Biochemist: This site on an excisionase family DNA binding protein from Lachnospiraceae mixes greasy helical side chains with polar and charged ones. How does an antibody Fv cover the former while satisfying the latter?

The target: MKTVVNETIKKEVSNSALTMTMDDFIGYIGAGKHTANKIVEQAKAKIYIGRRVLINMEKVKDYLNDISE

The starting heavy (HC) and light (LC) variable domains, each numbered sequentially: VH: EVQLVESGGGLVQPGGSLRLSCVASGLTLENSAMSWVRQAPGKGLEWVSAILVQIDLIYYSDSVKGRFTISRDSSMNTLYLQMDSLRVEDTAVYFCARNPRRPSSSSSSSRKIRGYWGQGTLVTVSS VL: QSVVTQPPSVSAAPGQKVTISCSGGSFINPLFTVSWYQQLPGTAPKLLIYDNNRPSSGIPDRFSGSKSGTSATLDITGLQTGDEADYYCGTYDVIILKSVFGGGTKLTVL

Co-folded model of the target and the binder:
């Protein structure tokens, strides 16, 4: 199951920021855990909800756009 | 003015190798997401590979994975595609392109986007 | 589903409007954007529309794009004979850098 489809449905319904778990992001990007962690850190994309960590995909998108003109 | 100029195409036998080059001017390769896209004679466009140069984030289509390698030389502002184990179905014009940037919701530096494609280089794989 | 589908051909007279369709299941995902490309005979593709509906620099207003649900369209008004070309839609995922192109639509201006 692709996490991308789930995030699309959430965004269309809730009009909220697109998020996914770190495990889902690692699978989505497909570039390994180390690279995924580095992107999330550089994008400052972690959202802390109690013990849970979610990834703000708008911040990931903004970061990747900012390092590609 | 932005230009992308491909070179390195030619005639090669099945199982052979070629290295394509794409020299960029008017843009800094280090700050770009770049793609190789190919078009077989009389056919449509097919994405081959892409790189986000600053962080070396690299992806390949399934049709070339394990046989082709994208790379770059930032000092020469040049993108490469090393093509090994070539097959007849790899015959195509190969284009170098800069990926279109999606406007950032948080960036005030967004500019109008112009698509940049080179004119292509022909690779023919034939015995 | 990563398949992107276009009709193989469309035609219209000079001065008329034509609509070229493009469909794909991935279009629902807001991380995917639709782009449109024009390829004149014997030339490289040229970006017309990116990010669903944004014209590339220098593209006249008579070219416009939209995306809704699993469908996207390129509208061309005031058709000119110089608009005869192959038109491709493509999706682009800025996160994983992947592009998927439709099969192309040949526009004939009669």
């Amino acid at each position: 199951m692709k996490t991308v489809v789930n995030e699309t449905i959430k965004k269309e319904v809730s009009n909220s920021a697109l998020t996914m778990t770190m495990d889902d992001f690692i699978g989505y990007i497909g570039a390994g855990k180390h690279t995924a962690n580095k992107i999330v850190e550089q994008a400052k994309a972690k959202i802390y909800i109690g013990r849970r960590v979610l990834i703000n995909m708008e911040k990931v998108k903004d970061y990747l756009n900012d390092i590609s003109e | 003015e932005v230009q992308l100029v491909e070179s390195g195409g030619g005639l090669v036998q099945p199982g052979g190798s070629l290295r394509l080059s794409c020299v960029a001017s008017g843009l800094t390769l280090e700050n770009s997401a770049m793609s190789w896209v190919r078009q077989a004679p009389g056919k449509g466009l097919e994405w081959v590979s892409a790189i986000l140069v600053q962080i070396d984030l690299i992806y390949y289509s399934d049709s070339v994975k394990g046989r082709f390698t994208i790379s770059r030389d930032s000092s020469m502002n040049t993108l490469y595609l090393q093509m090994d184990s070539l097959r007849v179905e790899d015959t195509a014009v190969y284009f170098c392109a800069r990926n279109p940037r999606r406007p950032s919701s948080s960036s005030s530096s967004s500019r109008k986007i112009r698509g940049y494609w080179g004119q292509g280089t022909l690779v023919t794989v034939s015995s | 589903q990563s398949v992107v589908t276009q009709p193989p051909s469309v035609s219209a007279a000079p001065g008329q409007k034509v609509t070229i369709s493009c469909s794909g299941g991935s279009f629902i995902n807001p991380l995917f954007t639709v782009s449109w490309y024009q390829q004149l005979p014997g030339t490289a593709p040229k970006l017309l529309i990116y990010d669903n509906n944004r014209p590339s620099s220098g593209i006249p207003d008579r070219f416009s794009g939209s995306k809704s649900g699993t469908s996207a369209t390129l509208d061309i008004t005031g058709l000119q004979t110089g608009d005869e070309a192959d038109y491709y839609c493509g999706t682009y995922d800025v996160i994983i850098l992947k592009s998927v192109f439709g099969g192309g639509t040949k526009l004939t201006v009669l």

Structural biologist: Bear in mind that every structure and outcome here is computed, with no measurement behind it.

Biochemist: Take asparagine in place of HC Arg101 and glutamine in place of LC Asn29. Is that a downgrade from the parent, our best design so far?

Structural biologist: No, a predicted lateral move, so the parent stays. Arg101 rests against the target's Asn65 and Glu69, which asparagine only grazes. The pose shifts, and Gln29 gains a hydrogen bond to target Asn15, perhaps compensating.

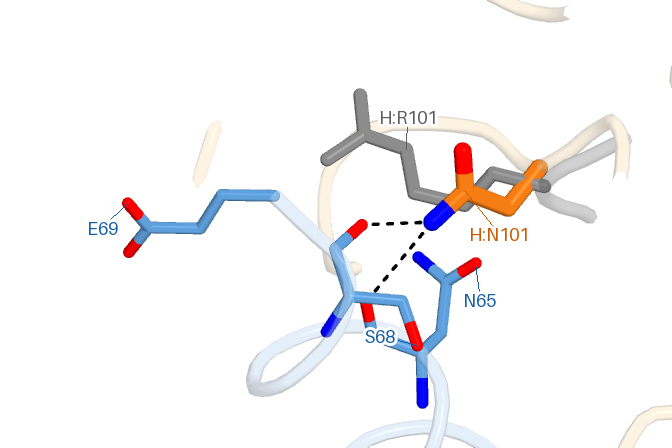
Asparagine in place of HC Arg101 near target Asn65, Ser68 and Glu69, with the old side chain gray, the new orange and the target blue. In every panel, a dashed line is a polar contact in that particular model; some don't hold up in repeat predictions, and the text doesn't count them.

Biochemist: Would tyrosine in place of HC Leu52, alanine in place of HC Ile58 and asparagine in place of LC Asp93 hurt binding?

Structural biologist: No, they should help, and this mutant becomes the parent. Leu52 meets target Leu64, Ile67 and Ser68, while tyrosine here meets just Leu64. Position 58 stays out of contact, and Asn93 keeps aspartate's hydrogen bond to target Tyr28. These contacts don't explain the gain.

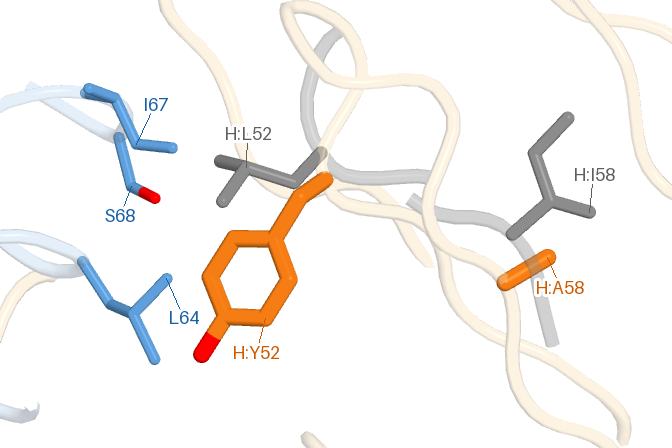
Tyrosine in place of HC Leu52 and alanine in place of HC Ile58, with target Leu64, Ile67 and Ser68.

Biochemist: True or false: methionine in place of HC Glu30, valine in place of HC Tyr59 and lysine in place of HC Ser105 would outperform the parent.

Structural biologist: False, the prediction is far worse, with no reliable binding mode. Glu30 and Ser105 are peripheral, but Tyr59 lies against target Ile29 and hydrogen-bonds to its backbone. Valine lacks both the reach and the hydroxyl, making it my main suspect.

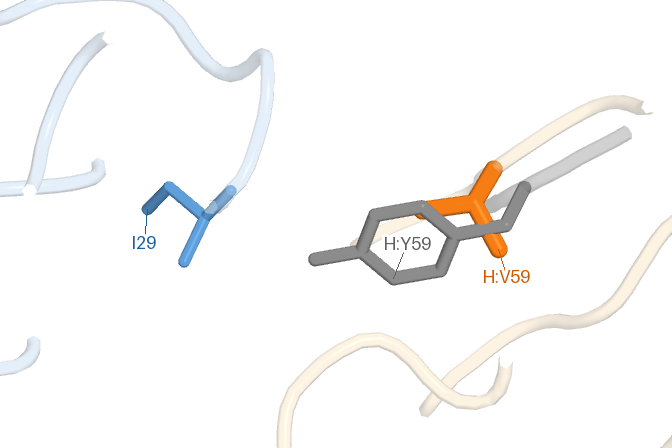
Valine in place of HC Tyr59, with target Ile29.

Biochemist: Are serine in place of HC Pro103 and glutamine in place of LC Tyr92 a downgrade?

Structural biologist: No, a predicted upgrade, and both carry forward. Proline brushes target Asn65, serine brushes Lys61 too, and position 92 has no lasting contact either way. Removing proline may relax the loop, but the contacts reveal little.

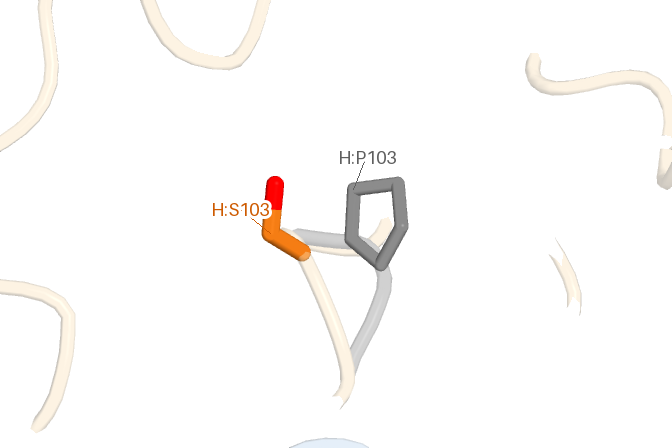
Serine in place of HC Pro103.

Biochemist: Would leucine in place of HC Arg111 and phenylalanine in place of LC Leu31 hurt?

Structural biologist: No, likely no real effect, so we keep the parent. Position 111 loses a faint contact with target Glu69. Phenylalanine extends leucine's contact with target Met57 to Leu18, Glu58 and Lys61, and hydrogen bonds form elsewhere. But LC Ile95 leaves target Val60 and Leu64, possibly cancelling those gains.

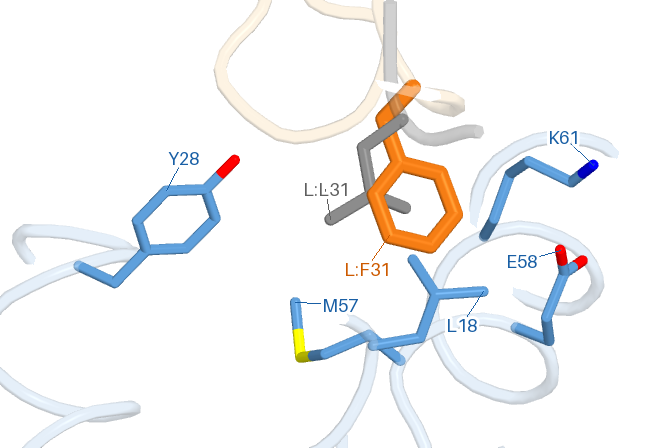
Phenylalanine in place of LC Leu31, with target Leu18, Tyr28, Met57, Glu58 and Lys61.

Biochemist: True or false: threonine in place of HC Ser104 with glycine in place of LC Leu31 would beat the parent.

Structural biologist: True, by prediction, and this is our new parent. Serine skims target Asp62, Asn65 and Asp66, threonine only Asp66. Glycine gives up target Met57 for a glancing touch on Asn15, while LC Ile95 loses Met57 and Val60. The contacts don't account for the improvement, though they suggest covering Met57 is optional.

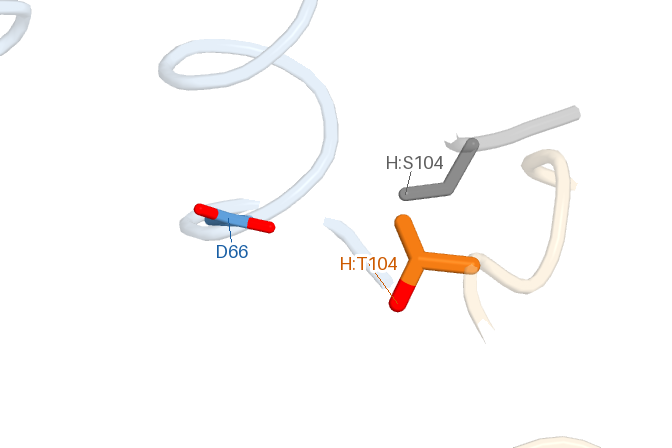
Threonine in place of HC Ser104 near target Asp66, with the old binder laid onto the new pose.

Biochemist: Should asparagine in place of HC Gly115 and proline in place of LC Asn93 count as a downgrade?

Structural biologist: No, the modelled result is about level, and the parent stands. Position 115 remains off the interface. Proline sits against target Asn15 but forfeits asparagine's hydrogen bonds to Asn15 and Tyr28, and HC Arg101 loses its bond to target Asn65. Those bonds appear dispensable here.

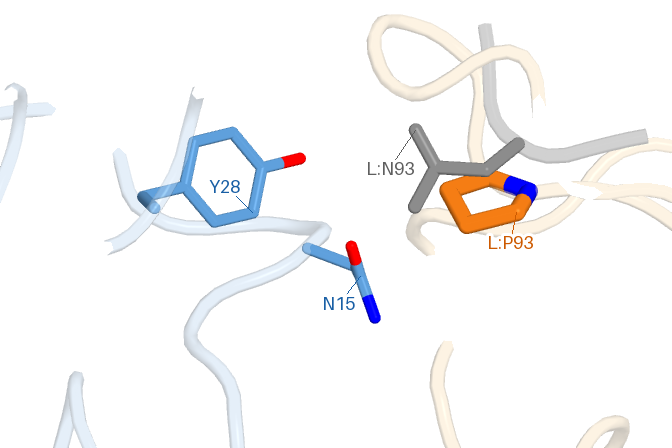
Proline in place of LC Asn93, with target Asn15 and Tyr28.

Biochemist: Would asparagine in place of HC Tyr52 and leucine in place of LC Ser99 hurt?

Structural biologist: Yes, they're predicted to hurt badly. In this parent Tyr52 covers target Leu64, Ile67 and Ser68, whereas asparagine hardly reaches Leu64. The pose shifts, and HC Ile55 loses target Ile67. Position 99 makes no steady contact, so I suspect the small amide leaves that greasy patch poorly covered.

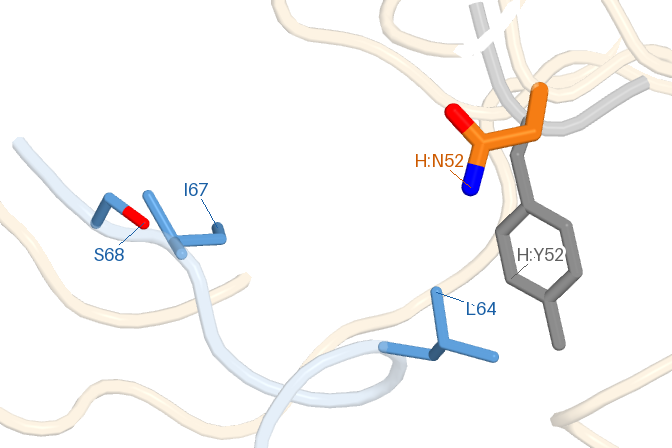
Asparagine in place of HC Tyr52, with target Leu64, Ile67 and Ser68.

Biochemist: True or false: tyrosine in place of HC Leu57 with leucine in place of LC Ile96 would outperform the parent.

Structural biologist: False, it should underperform by a wide margin. Leu57 only skims target Ile29, Ala31 and Ile39. Tyrosine presses against those and Thr35, and hydrogen-bonds to Ile29's backbone. Leu96 retains isoleucine's contacts with target Tyr28 and Ile29. The added contact leaves the drop unexplained.

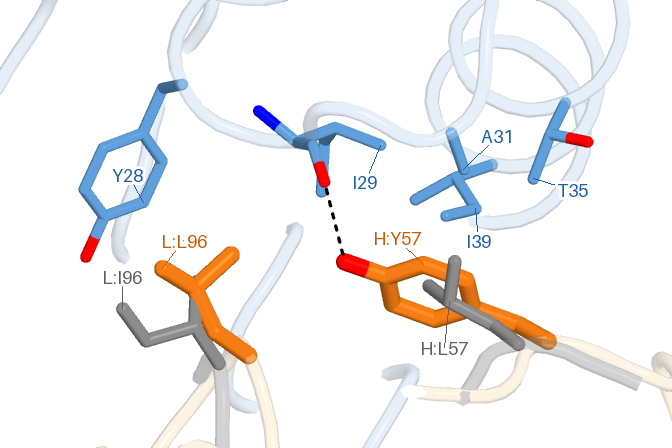
Tyrosine in place of HC Leu57 and leucine in place of LC Ile96, with target Tyr28, Ile29, Ala31, Thr35 and Ile39.

Biochemist: Are leucine in place of HC Ala33 and glutamate in place of HC Ile55 a downgrade?

Structural biologist: Yes, a large predicted one, with no convincing complex. Ile55 nestles against target Ile39 and Ile67, where burying a carboxylate would be costly. Ala33 lies just by target Ser68, so leucine might also crowd the site.

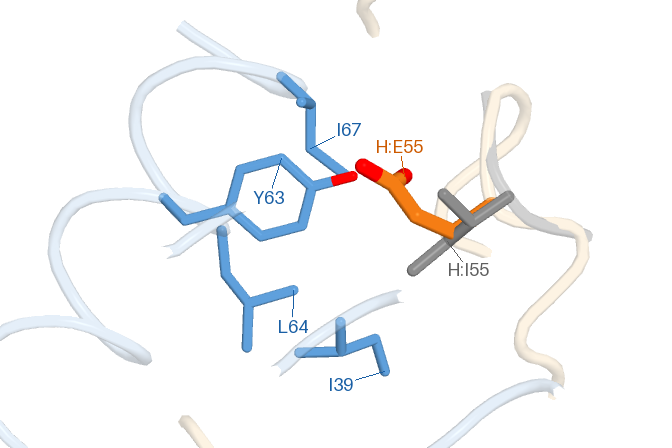
Glutamate in place of HC Ile55, laid onto the parent's pose, with target Ile39, Tyr63, Leu64 and Ile67.

Biochemist: Would histidine in place of HC Tyr52 and valine in place of LC Ile96 hurt?

Structural biologist: Yes, severely, the prediction says. Histidine keeps target Leu64 but loses Ile67 and Ser68, and valine keeps target Tyr28 but loses Ile29. HC Arg98 and Arg101 also lose hydrogen bonds. Either smaller side chain could loosen the fit.

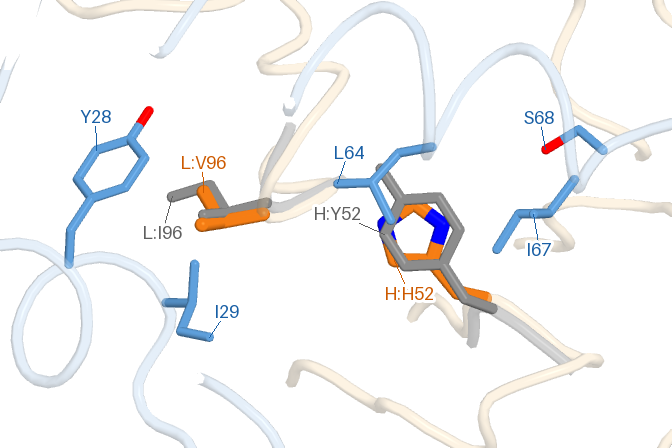
Histidine in place of HC Tyr52 and valine in place of LC Ile96, with target Tyr28, Ile29, Leu64, Ile67 and Ser68.

Biochemist: True or false: aspartate in place of HC Asn31 with tyrosine in place of LC Phe32 would beat the parent.

Structural biologist: False, a predicted tie, leaving the parent unchanged. Before and after, HC position 31 only brushes target Ile67, Ser68 and Glu69, and LC position 32 brushes Asn15. Such loose contacts may leave room for a charge or a hydroxyl.

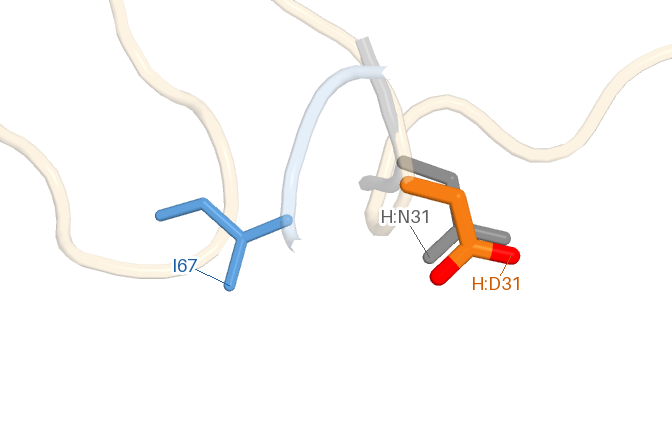
Aspartate in place of HC Asn31, with target Ile67.

Biochemist: Are phenylalanine in place of HC Glu30 and asparagine in place of HC Ser32 a downgrade?

Structural biologist: Yes, a predicted downgrade. Both positions still graze target Ile67, and Asn32 adds Glu69 to serine's light touch on Ser68. LC Ile96 loses target Ile29, so the harm may be indirect.

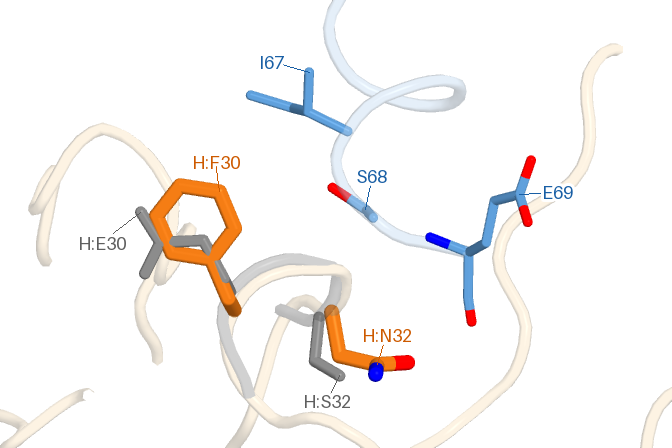
Phenylalanine in place of HC Glu30 and asparagine in place of HC Ser32, with target Ile67, Ser68 and Glu69.

Biochemist: Would glycine in place of HC Asn31 and asparagine in place of HC Ile55 hurt?

Structural biologist: Yes, greatly by prediction, and no dependable pose emerges. Asn31 is marginal, while Ile55 covers target Ile39 and Ile67. Since the glutamate mutant fares similarly, I infer that position 55 needs hydrophobic character, though neither mutation is isolated.

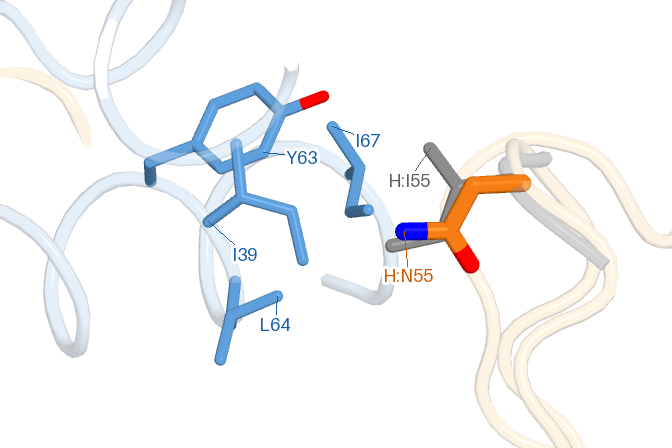
Asparagine in place of HC Ile55, laid onto the parent's pose, with target Ile39, Tyr63, Leu64 and Ile67.

Biochemist: True or false: methionine in place of HC Tyr52 with tyrosine in place of HC Ser108 would outperform the parent.

Structural biologist: False, it is expected to fall far short. Methionine still meets target Leu64, Ile67 and Ser68, and position 108 stays clear. Contacts don't explain this, though tyrosine's broad, rigid ring may fit better than a flexible chain.

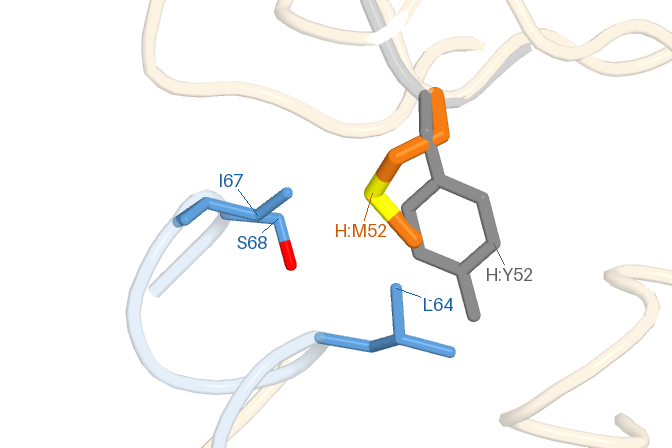
Methionine in place of HC Tyr52, with target Leu64, Ile67 and Ser68.

Biochemist: Are serine in place of HC Tyr52, tyrosine in place of HC Leu57 and asparagine in place of HC Tyr59 a downgrade?

Structural biologist: Yes, a steep predicted one, without a credible docking arrangement. The rings covering target Leu64 and Ile29 both go, and the lightly engaged Leu57 grows bulkier. Each position also changes in another poor mutant, so blame can't be apportioned.

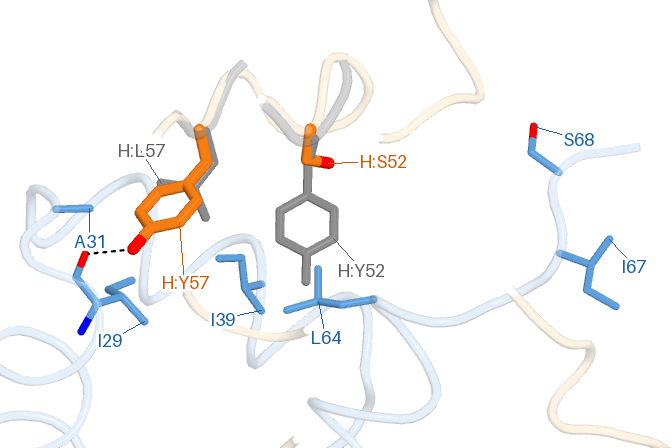
Serine in place of HC Tyr52 and tyrosine in place of HC Leu57, with target Ile29, Ala31, Ile39, Leu64, Ile67 and Ser68.

Biochemist: Which design comes out best overall?

Structural biologist: The one carrying HC Tyr52, Ala58, Ser103 and Thr104 with LC Gly31, Gln92 and Asn93. Its interface is confidently modelled, and it is predicted to bind far better than the start.

Its sequences: VH: EVQLVESGGGLVQPGGSLRLSCVASGLTLENSAMSWVRQAPGKGLEWVSAIYVQIDLAYYSDSVKGRFTISRDSSMNTLYLQMDSLRVEDTAVYFCARNPRRSTSSSSSSRKIRGYWGQGTLVTVSS VL: QSVVTQPPSVSAAPGQKVTISCSGGSFINPGFTVSWYQQLPGTAPKLLIYDNNRPSSGIPDRFSGSKSGTSATLDITGLQTGDEADYYCGTQNVIILKSVFGGGTKLTVL

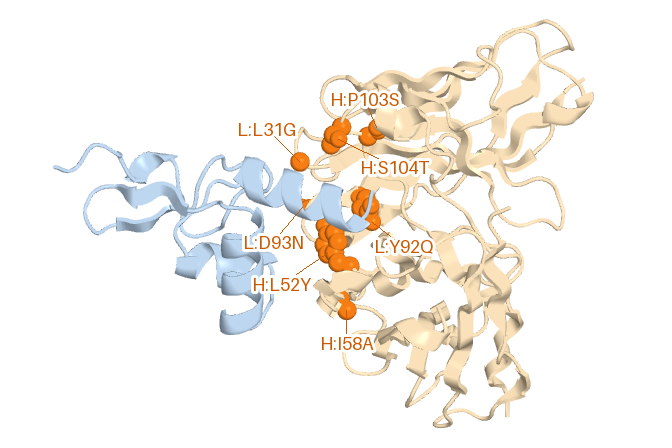
The final complex, target pale blue and binder pale orange, with side chains that differ from the start as orange spheres.

Biochemist: So what does this target want?

Structural biologist: The predictions favor close hydrophobic cover. On the HC, that means tyrosine at 52 over target Leu64, Ile67 and Ser68, isoleucine at 55 against Ile39 and Ile67, and tyrosine at 59 bonding to Ile29's backbone. On the LC, Val94 meets target Lys61, Ile95 spans Tyr28, Lys61 and Leu64, and Ile96 covers Tyr28 and Ile29.

Hydrogen bonds run from HC Arg98 to target Glu69's backbone, from HC Arg101 to Asn65 and Ser68, and from LC Asn93 to Asn15 and Tyr28, though Arg101 and Asn93 seem replaceable.

Since the mutations come in groups, the warnings are inferences: avoid replacing HC Tyr52, shrinking HC Tyr59 or making HC Ile55 polar, and be wary of tyrosine at HC 57 or changes to LC Ile96. Extra contact alone doesn't ensure a better prediction.